# An antibody Fv against a DUF2795 domain-containing protein

The starting design is an antibody Fv that, when modelled, has no well-defined seat on its target, a DUF2795 domain-containing protein from the Terrabacteria group. Every structure here is computed, and every verdict on binding comes from prediction, not measurement.

The target, possibly one domain of a larger protein: MDRLNETAGSFKPGELRKFTEGVSWPIGKDDLAAIMKQNGAPDGLVAKVQEADIDQFQDQNELMSKTGI

The starting Fv: VH: QVQLKESGPGILQPSQTLSLTCSFSGFSLSKDVLGVSWIRQPSGKGLEWLAHIYRSDFKFYNPSLKSRLKISKDTSNNQVFLKITSVDTADTATYYCVQLGGRYWGQGTSVTVSS VL: DIVLTQSPGSLAVSLGQRATISCRASESAPGDFILDLHWYQQKPGQPPKLLIYRVSDRASGIPDRFSGSGSRTDFTLTINPVEADDVATYYCQQTQRTPHTFGAGTKLEIK

Predicted starting complex, target first:
């Protein structure tokens, strides 16, 4: 049951910290998606980043709000 | 081994355009990797971030330089460029290109704007 | 702009003792996130060298006598024990929001 959260659900702060290692804010969504994929983010989360209706993310809070995590 | 190296004019006069080149080697700029930033340091003073560019061509600038900055890249030649228009003596500094994230720095290039 | 205030401006520490350098940010990261705050060492005539990234993570090849800690807006670089090779100026930097900013630096000397 806990694995159902990995596709598009909420993530712990430590998991988001891992996925965003190497990011400097703000960052464009294609660059953010690429870094997060490199850092092991689930494909569902990467897709939500790429599908967001903004071109760039200003900080971690915007990442959460625009992707629903 | 990753290396970045800056080149620039050394000496300029006020009102000229400063053109800087960052050449890097020892890593393939993968489609998933990194940007390059420009940071400067006046002699005996602190560090000032100027701009950075991602491989996706998103660009970010320090607003304190009032859009005098232009960053660009030539991916095929592993180069990043910075122009600073209308230079003044306050632009005298050592200029560094830096792998975004700060792990790799060039040696710096000294630029003097003399009146 | 996120202003980083370093203290002290300079300090002198005996070999083998502990040095503590403070960086205070004018703002925290949103929510429960950790501010993207980094520490650099710079020796004369050299570029800065990354020591610690994201508050507490040591960069590759940096000895464990360098450590970083902090929370919300108050951050610390600790060097313990101090060695002769540590004579340098130390800068904190944030990459949380543009413009990315640095502290004014802290000069460490051996007394």
């Amino acid at each position: 049951m806990d694995r159902l959260n990995e596709t598009a659900g909420s993530f712990k702060p430590g998991e988001l910290r891992k996925f965003t290692e190497g990011v400097s804010w703000p960052i464009g969504k294609d660059d953010l998606a690429a870094i997060m994929k490199q850092n092991g983010a689930p494909d569902g989360l990467v897709a939500k980043v790429q599908e967001a209706d903004i071109d760039q993310f200003q900080d971690q809070n915007e990442l959460m709000s625009k992707t629903g995590i | 081994q990753v290396q970045l190296k800056e080149s620039g004019p050394g000496i300029l006069q006020p009102s000229q355009t400063l053109s800087l080149t960052c050449s890097f080697s020892g890593f393939s700029l993968s489609k998933d990797v990194l940007g390059v930033s420009w940071i400067r340091q006046p002699s005996g003073k602190g560090l000032e971030w100027l701009a950075h560019i991602y491989r996706s061509d998103f660009k970010f600038y320090n607003p304190s330089l009032k859009s005098r900055l232009k960053i660009s890249k030539d991916t095929s030649n592993n180069q990043v460029f910075l122009k600073i228009t209308s230079v003044d003596t306050a632009d005298t500094a050592t200029y560094y290109c830096v792998q975004l994230g700060g792990r790799y720095w060039g040696q710096g290039t000294s630029v003097t704007v003399s009146s | 702009d996120i202003v980083l205030t370093q203290s002290p401006g300079s300090l002198a520490v005996s070999l083998g003792q502990r040095a503590t350098i403070s960086c205070r940010a004018s703002e925290s990261a949103p929510g429960d996130f950790i501010l993207d705050l980094h520490w650099y060492q710079q020796k004369p005539g050299q570029p800065p060298k990354l020591l610690i990234y994201r508050v507490s993570d040591r960069a590759s090849g940096i000895p464990d006598r360098f450590s970083g800690s902090g929370s919300r807006t108050d951050f610390t670089l600790t060097i313990n024990p101090v060695e002769a090779d540590d004579v340098a100026t130390y800068y904190c930097q944030q990459t949380q929001r543009t413009p990315h900013t640095f502290g004014a630096g802290t000069k460490l000397e051996i007394k």

Heavy-chain residues carry the prefix H: and light-chain residues L:, numbered sequentially along each chain. Unprefixed residues belong to the target. Each round mutates the reference, meaning the best design so far, and is judged against it.

## CDR-H2 and CDR-L1

Round 1. If H:Y54V goes into the binder, is the complex more or less stable?

Result: Less stable, by prediction. Valine replaces a large CDR-H2 aromatic with a short branched side chain. Neither version settles on the target, so no contact explains the loss.

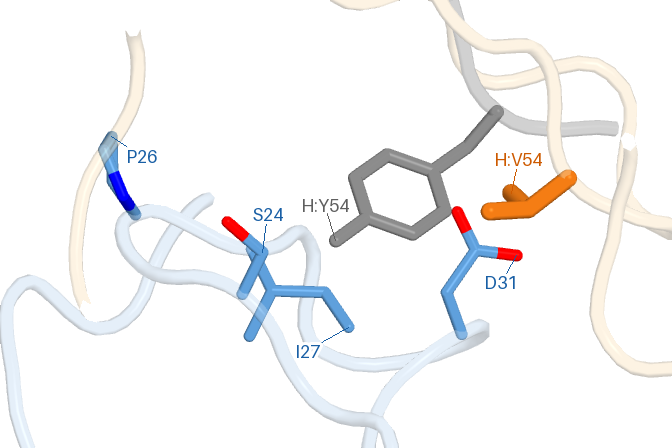
H:Y54V near target S24, P26, I27 and D31, with the old side chain gray, the new one orange and target residues blue. These views use one predicted model apiece and draw its polar contacts as dashes; some don't hold up in repeat predictions, and the text doesn't count them.

Round 2. Is L:F33V preferred over the reference for engaging the target?

Result: No, the reference is predicted to bind better. The CDR-L1 ring may offer nonpolar surface that valine cannot, but the placement is uncertain with either residue.

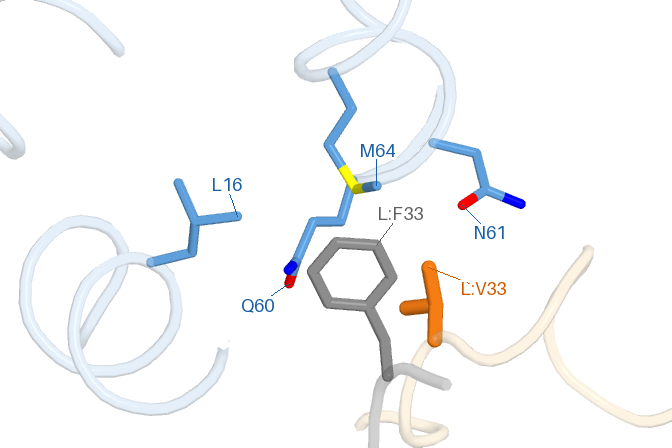
L:F33V with target L16, Q60, N61 and M64.

Round 3. Does L:F33Y hurt how the binder sticks?

Result: Yes, it is predicted to hurt. Tyrosine keeps the ring and adds a hydroxyl, again without a reliable pose. Taken with valine, this suggests a position that prefers both bulk and nonpolar character.

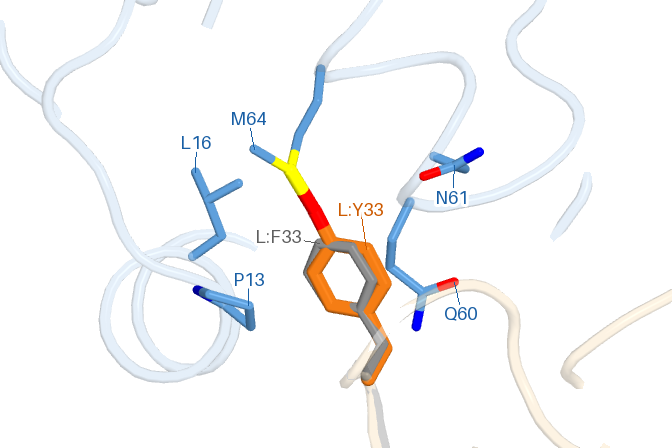
L:F33Y with target P13, L16, Q60 and M64.

Round 4. Does L:D36T improve recognition of the target?

Result: No, predicted recognition worsens. Threonine removes a negative charge from CDR-L1, but with the Fv still unplaced, the cause is unclear. The starting design remains the reference.

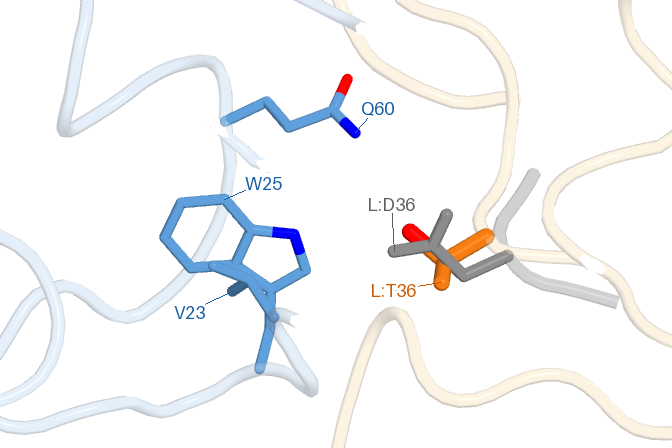
L:D36T with target V23, W25 and Q60.

## CDR-L3 and CDR-H2

Round 5. With H:R55L/L:R97Y, is the complex more or less stable?

Result: More stable, in the prediction, and both mutations carry forward. A pose now emerges, in which L:Y97 of CDR-L3 lies against target W25 and D59, while H:L55 of CDR-H2 finds no consistent partner. An aromatic ring is a plausible match for tryptophan, but two arginines leave together, so neither mutation can claim the gain alone.

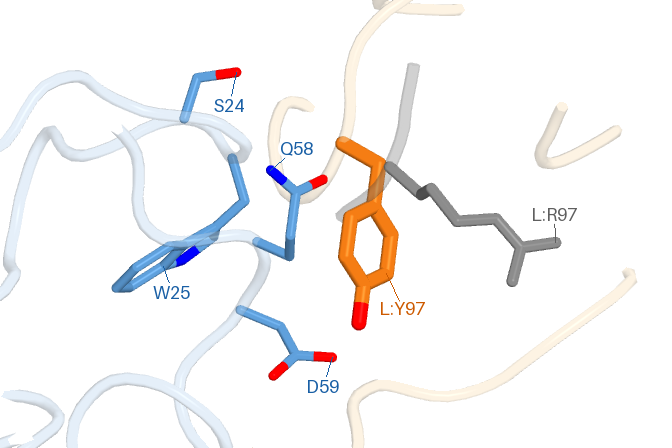
L:R97Y with target S24, W25, Q58 and D59.

Round 6. Is L:H100L preferred over this new reference?

Result: Yes, it is predicted to bind far better, and it is kept. The CDR-L3 histidine hydrogen-bonds to target S24, whereas leucine only grazes that residue. Losing a hydrogen bond does not explain a large gain. Perhaps leucine seats the loop better, but that is an inference.

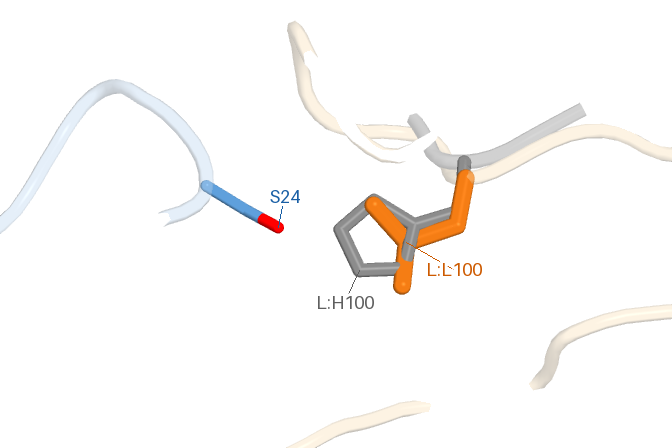
L:H100L beside target S24.

## The heavy-chain loops

Round 7. Does H:Y54H/H:L100Q hurt how the binder sticks?

Result: Yes, it is predicted to hurt badly. H:Y54 rests against target I27 and D31, and the smaller, more polar histidine keeps no lasting contact. H:F58 also loses touch with G28. In CDR-H3, glutamine turns a glancing contact with G22 into a hydrogen bond to its backbone, yet that does not rescue the pair. Their separate effects are unknown.

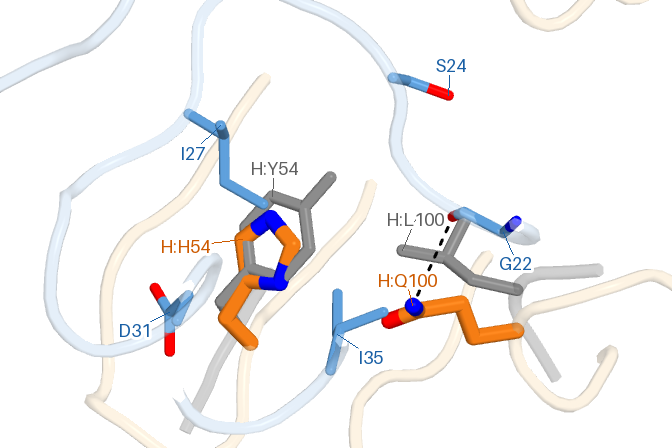
H:Y54H/H:L100Q with target G22, S24, I27, D31 and I35.

Round 8. Does H:Y54R improve recognition?

Result: No, predicted recognition worsens sharply. Arginine might seem a natural partner for target D31, but the contacts with I27 and D31 give way to an unresolved pose. The ring's broad, flat surface probably matters more here than an opposite charge.

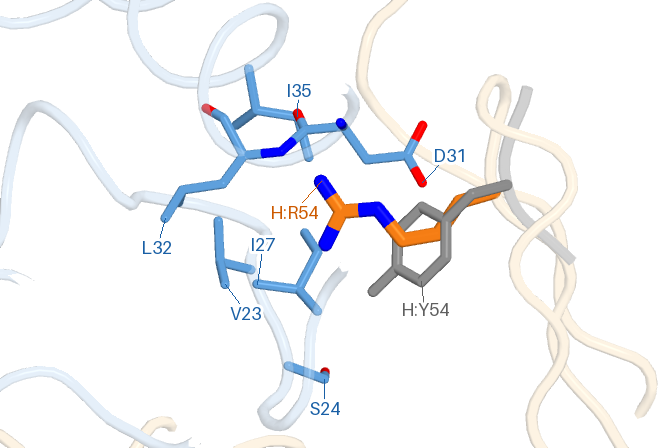
H:Y54R laid onto the earlier design's pose, near target S24, I27, D31 and I35.

Round 9. If H:L55I goes in, is the complex more or less stable?

Result: About equally stable, as computed, so leucine stays. In the current pose this CDR-H2 residue just brushes target D31, and isoleucine does the same. With so little contact, moving a branch point apparently changes little.

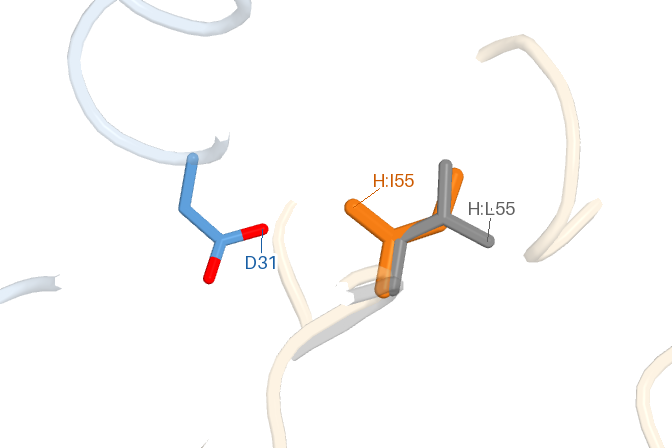
H:L55I beside target D31.

Round 10. Is H:S56N/H:F60E preferred over the reference?

Result: No, the reference is predicted to bind far better. In CDR-H2, H:S56 hydrogen-bonds to target D31 through both backbone and side chain, and H:F60 leans on P26. The variant has no dependable pose. Asparagine could crowd the serine's site, and glutamate trades a ring for a charge near an acidic patch, but this round cannot separate the two.

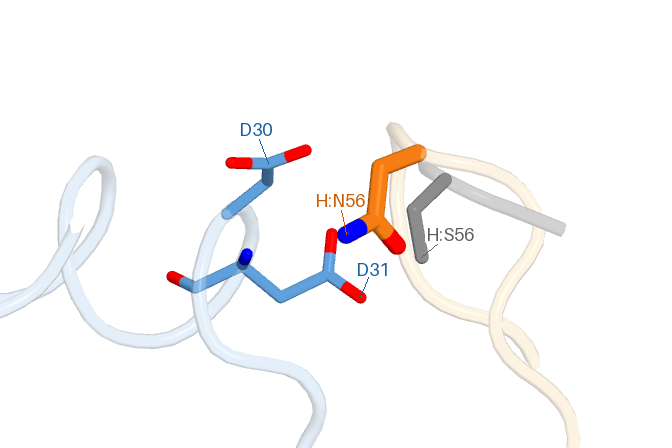
H:S56N laid onto the earlier design's pose, near target D30 and D31.

## CDR-L2 and the serine of CDR-H2

Round 11. Does L:R54L hurt how the binder sticks?

Result: Yes, it is predicted to hurt. This CDR-L2 arginine forms a salt bridge with target E21, hydrogen-bonds with R17 and lies against both. Leucine keeps the packing but loses the polar bonds. It also removes a positive charge close to R17, so those bonds appear to outweigh any repulsion.

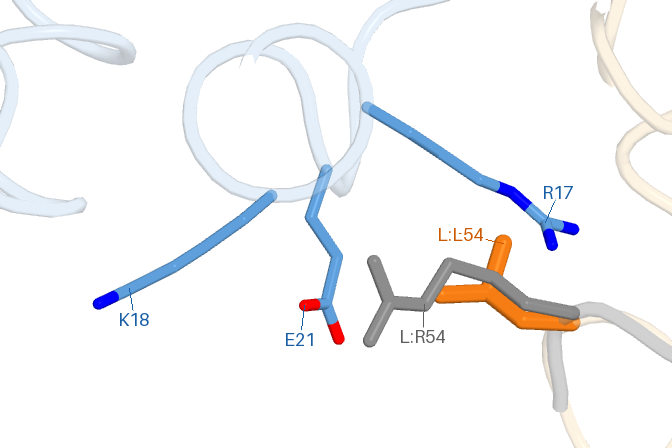
L:R54L with target R17, K18 and E21.

Round 12. Does H:S56D improve recognition?

Result: No, predicted recognition is far worse, and the model can no longer place the Fv reliably. Serine's hydroxyl can donate a hydrogen bond to target D31. Aspartate ordinarily cannot, and it would set one negative charge against another.

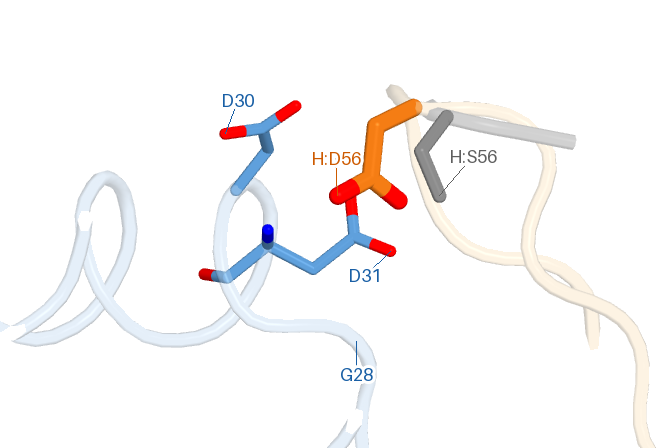
H:S56D laid onto the earlier design's pose, near target G28, D30 and D31.

Round 13. With H:S56N alone, is the complex more or less stable?

Result: Much less stable, by prediction. The pose that held serine against target D31 again dissolves. Asparagine is neutral and can donate hydrogen bonds, so charge cannot be the whole story at this position. Both replacements are larger than serine, suggesting a tight fit. This mutation alone could account for round 10, leaving the effect of H:F60E unknown.

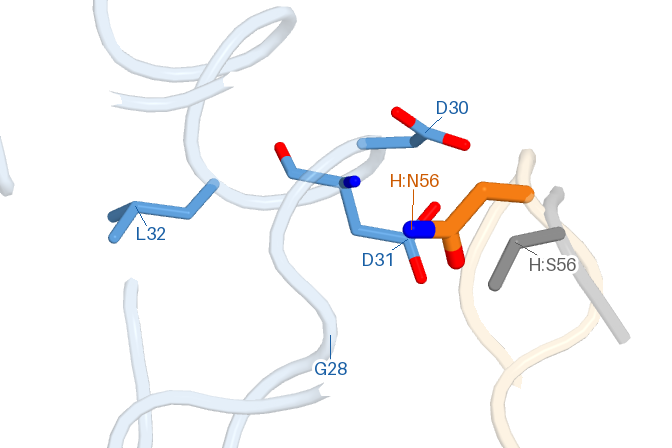
H:S56N laid onto the earlier design's pose, near target G28, D30, D31 and L32.

## The CDR-H2 aromatics and CDR-L3

Round 14. Is H:Y54K/H:F60V preferred over the reference?

Result: No, the reference is predicted to bind far better. The rings that met target I27, D31 and P26 are gone, and neither replacement holds a contact. The Fv shifts, losing the backbone hydrogen bond from H:S56 to D31 and the contact of H:F58 with G28. The rings may help position the whole loop, though the blame cannot be divided.

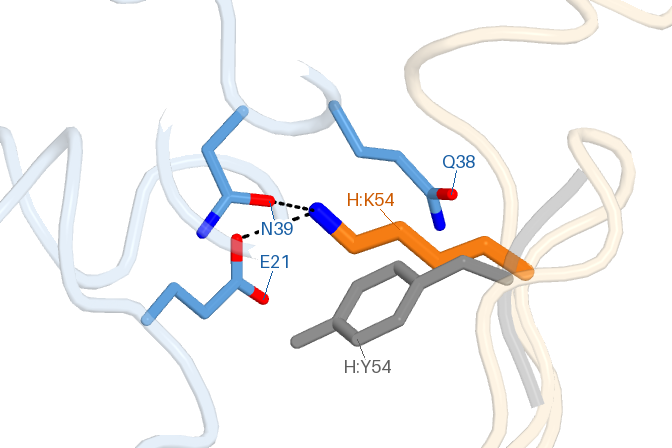
H:Y54K with the old binder laid onto the new pose, near target E21, Q38 and N39.

Round 15. Does L:Q96N/L:L100Y hurt how the binder sticks?

Result: Yes, a large loss is predicted. In CDR-L3, L:Q96 pairs backbone to backbone with target W25 and hydrogen-bonds to Q60, while L:L100 lightly meets S24. The variant has no settled position. The shorter asparagine may fall short of Q60, or tyrosine may crowd the loop; either or both could be responsible.

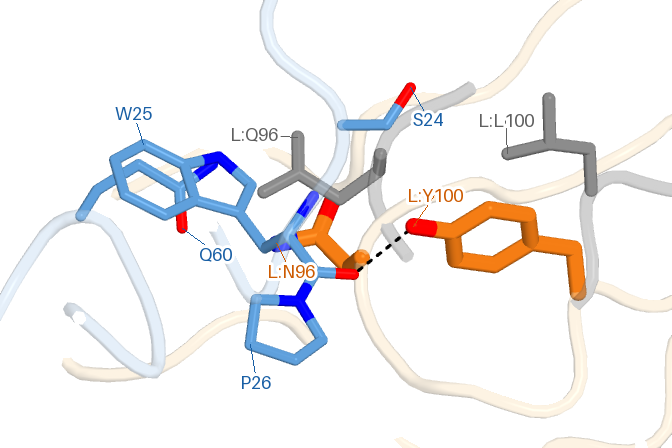
L:Q96N/L:L100Y with target S24, W25, P26 and Q60.

Round 16. Does H:F60Y improve recognition?

Result: Yes, predicted recognition improves, and the mutation is kept. Where phenylalanine lay against target P26, tyrosine lies against I27 and hydrogen-bonds to D31 and the backbone of G28. The added hydroxyl seems to find polar partners while the ring still packs. In CDR-H1, H:V33 also gains contact with I35 and Q38, including a backbone hydrogen bond to Q38.

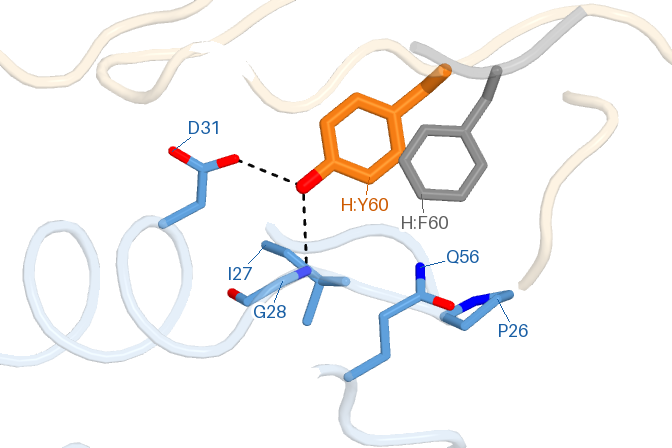
H:F60Y with target P26, I27, G28, D31 and Q56.

## The whole interface

The best design carries H:R55L/H:F60Y/L:R97Y/L:H100L. It is predicted to bind far better than the start, and its interface is modelled with confidence.

Its sequence: VH: QVQLKESGPGILQPSQTLSLTCSFSGFSLSKDVLGVSWIRQPSGKGLEWLAHIYLSDFKYYNPSLKSRLKISKDTSNNQVFLKITSVDTADTATYYCVQLGGRYWGQGTSVTVSS VL: DIVLTQSPGSLAVSLGQRATISCRASESAPGDFILDLHWYQQKPGQPPKLLIYRVSDRASGIPDRFSGSGSRTDFTLTINPVEADDVATYYCQQTQYTPLTFGAGTKLEIK

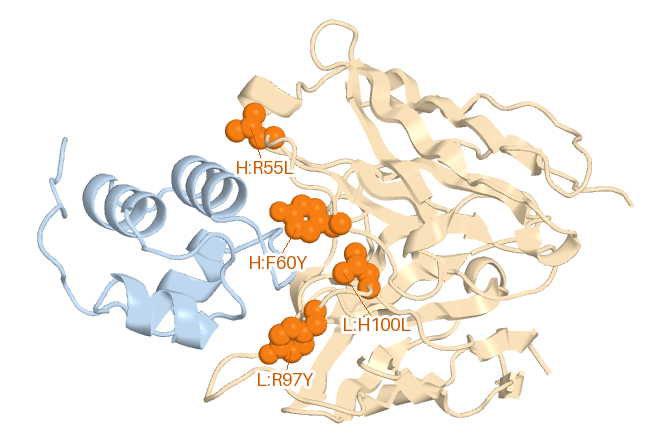
The final complex, with the target pale blue, the binder pale orange and side chains that differ from the start as orange spheres.

What does this target want from a binder? Around target I27 and D31, the predictions favor a CDR-H2 that combines rings with hydrogen-bond donors: a small serine at H:S56 and tyrosines at H:Y54 and H:Y60. In the final model H:Y54 also reaches I35 and bonds to the backbone of G22 and S24. H:F58 covers G28 and Q56, while H:L55 tolerates isoleucine.

Along target S24 and W25, they favor a CDR-L3 that pairs backbones through L:Q96 and L:T98, with L:Y97 against W25 and D59, and leucine over histidine at L:L100. Elsewhere they favor complementary charges, L:R54 for E21 and L:D36 for R17, and the nonpolar ring of L:F33 against L16, Q60 and M64. The last two binder positions were varied only before a pose emerged, so their explanations are less secure.

The predictions argue against enlarging H:S56 or making it acidic, replacing H:Y54 with a small or basic residue, shrinking or hydroxylating L:F33, and giving up either salt bridge.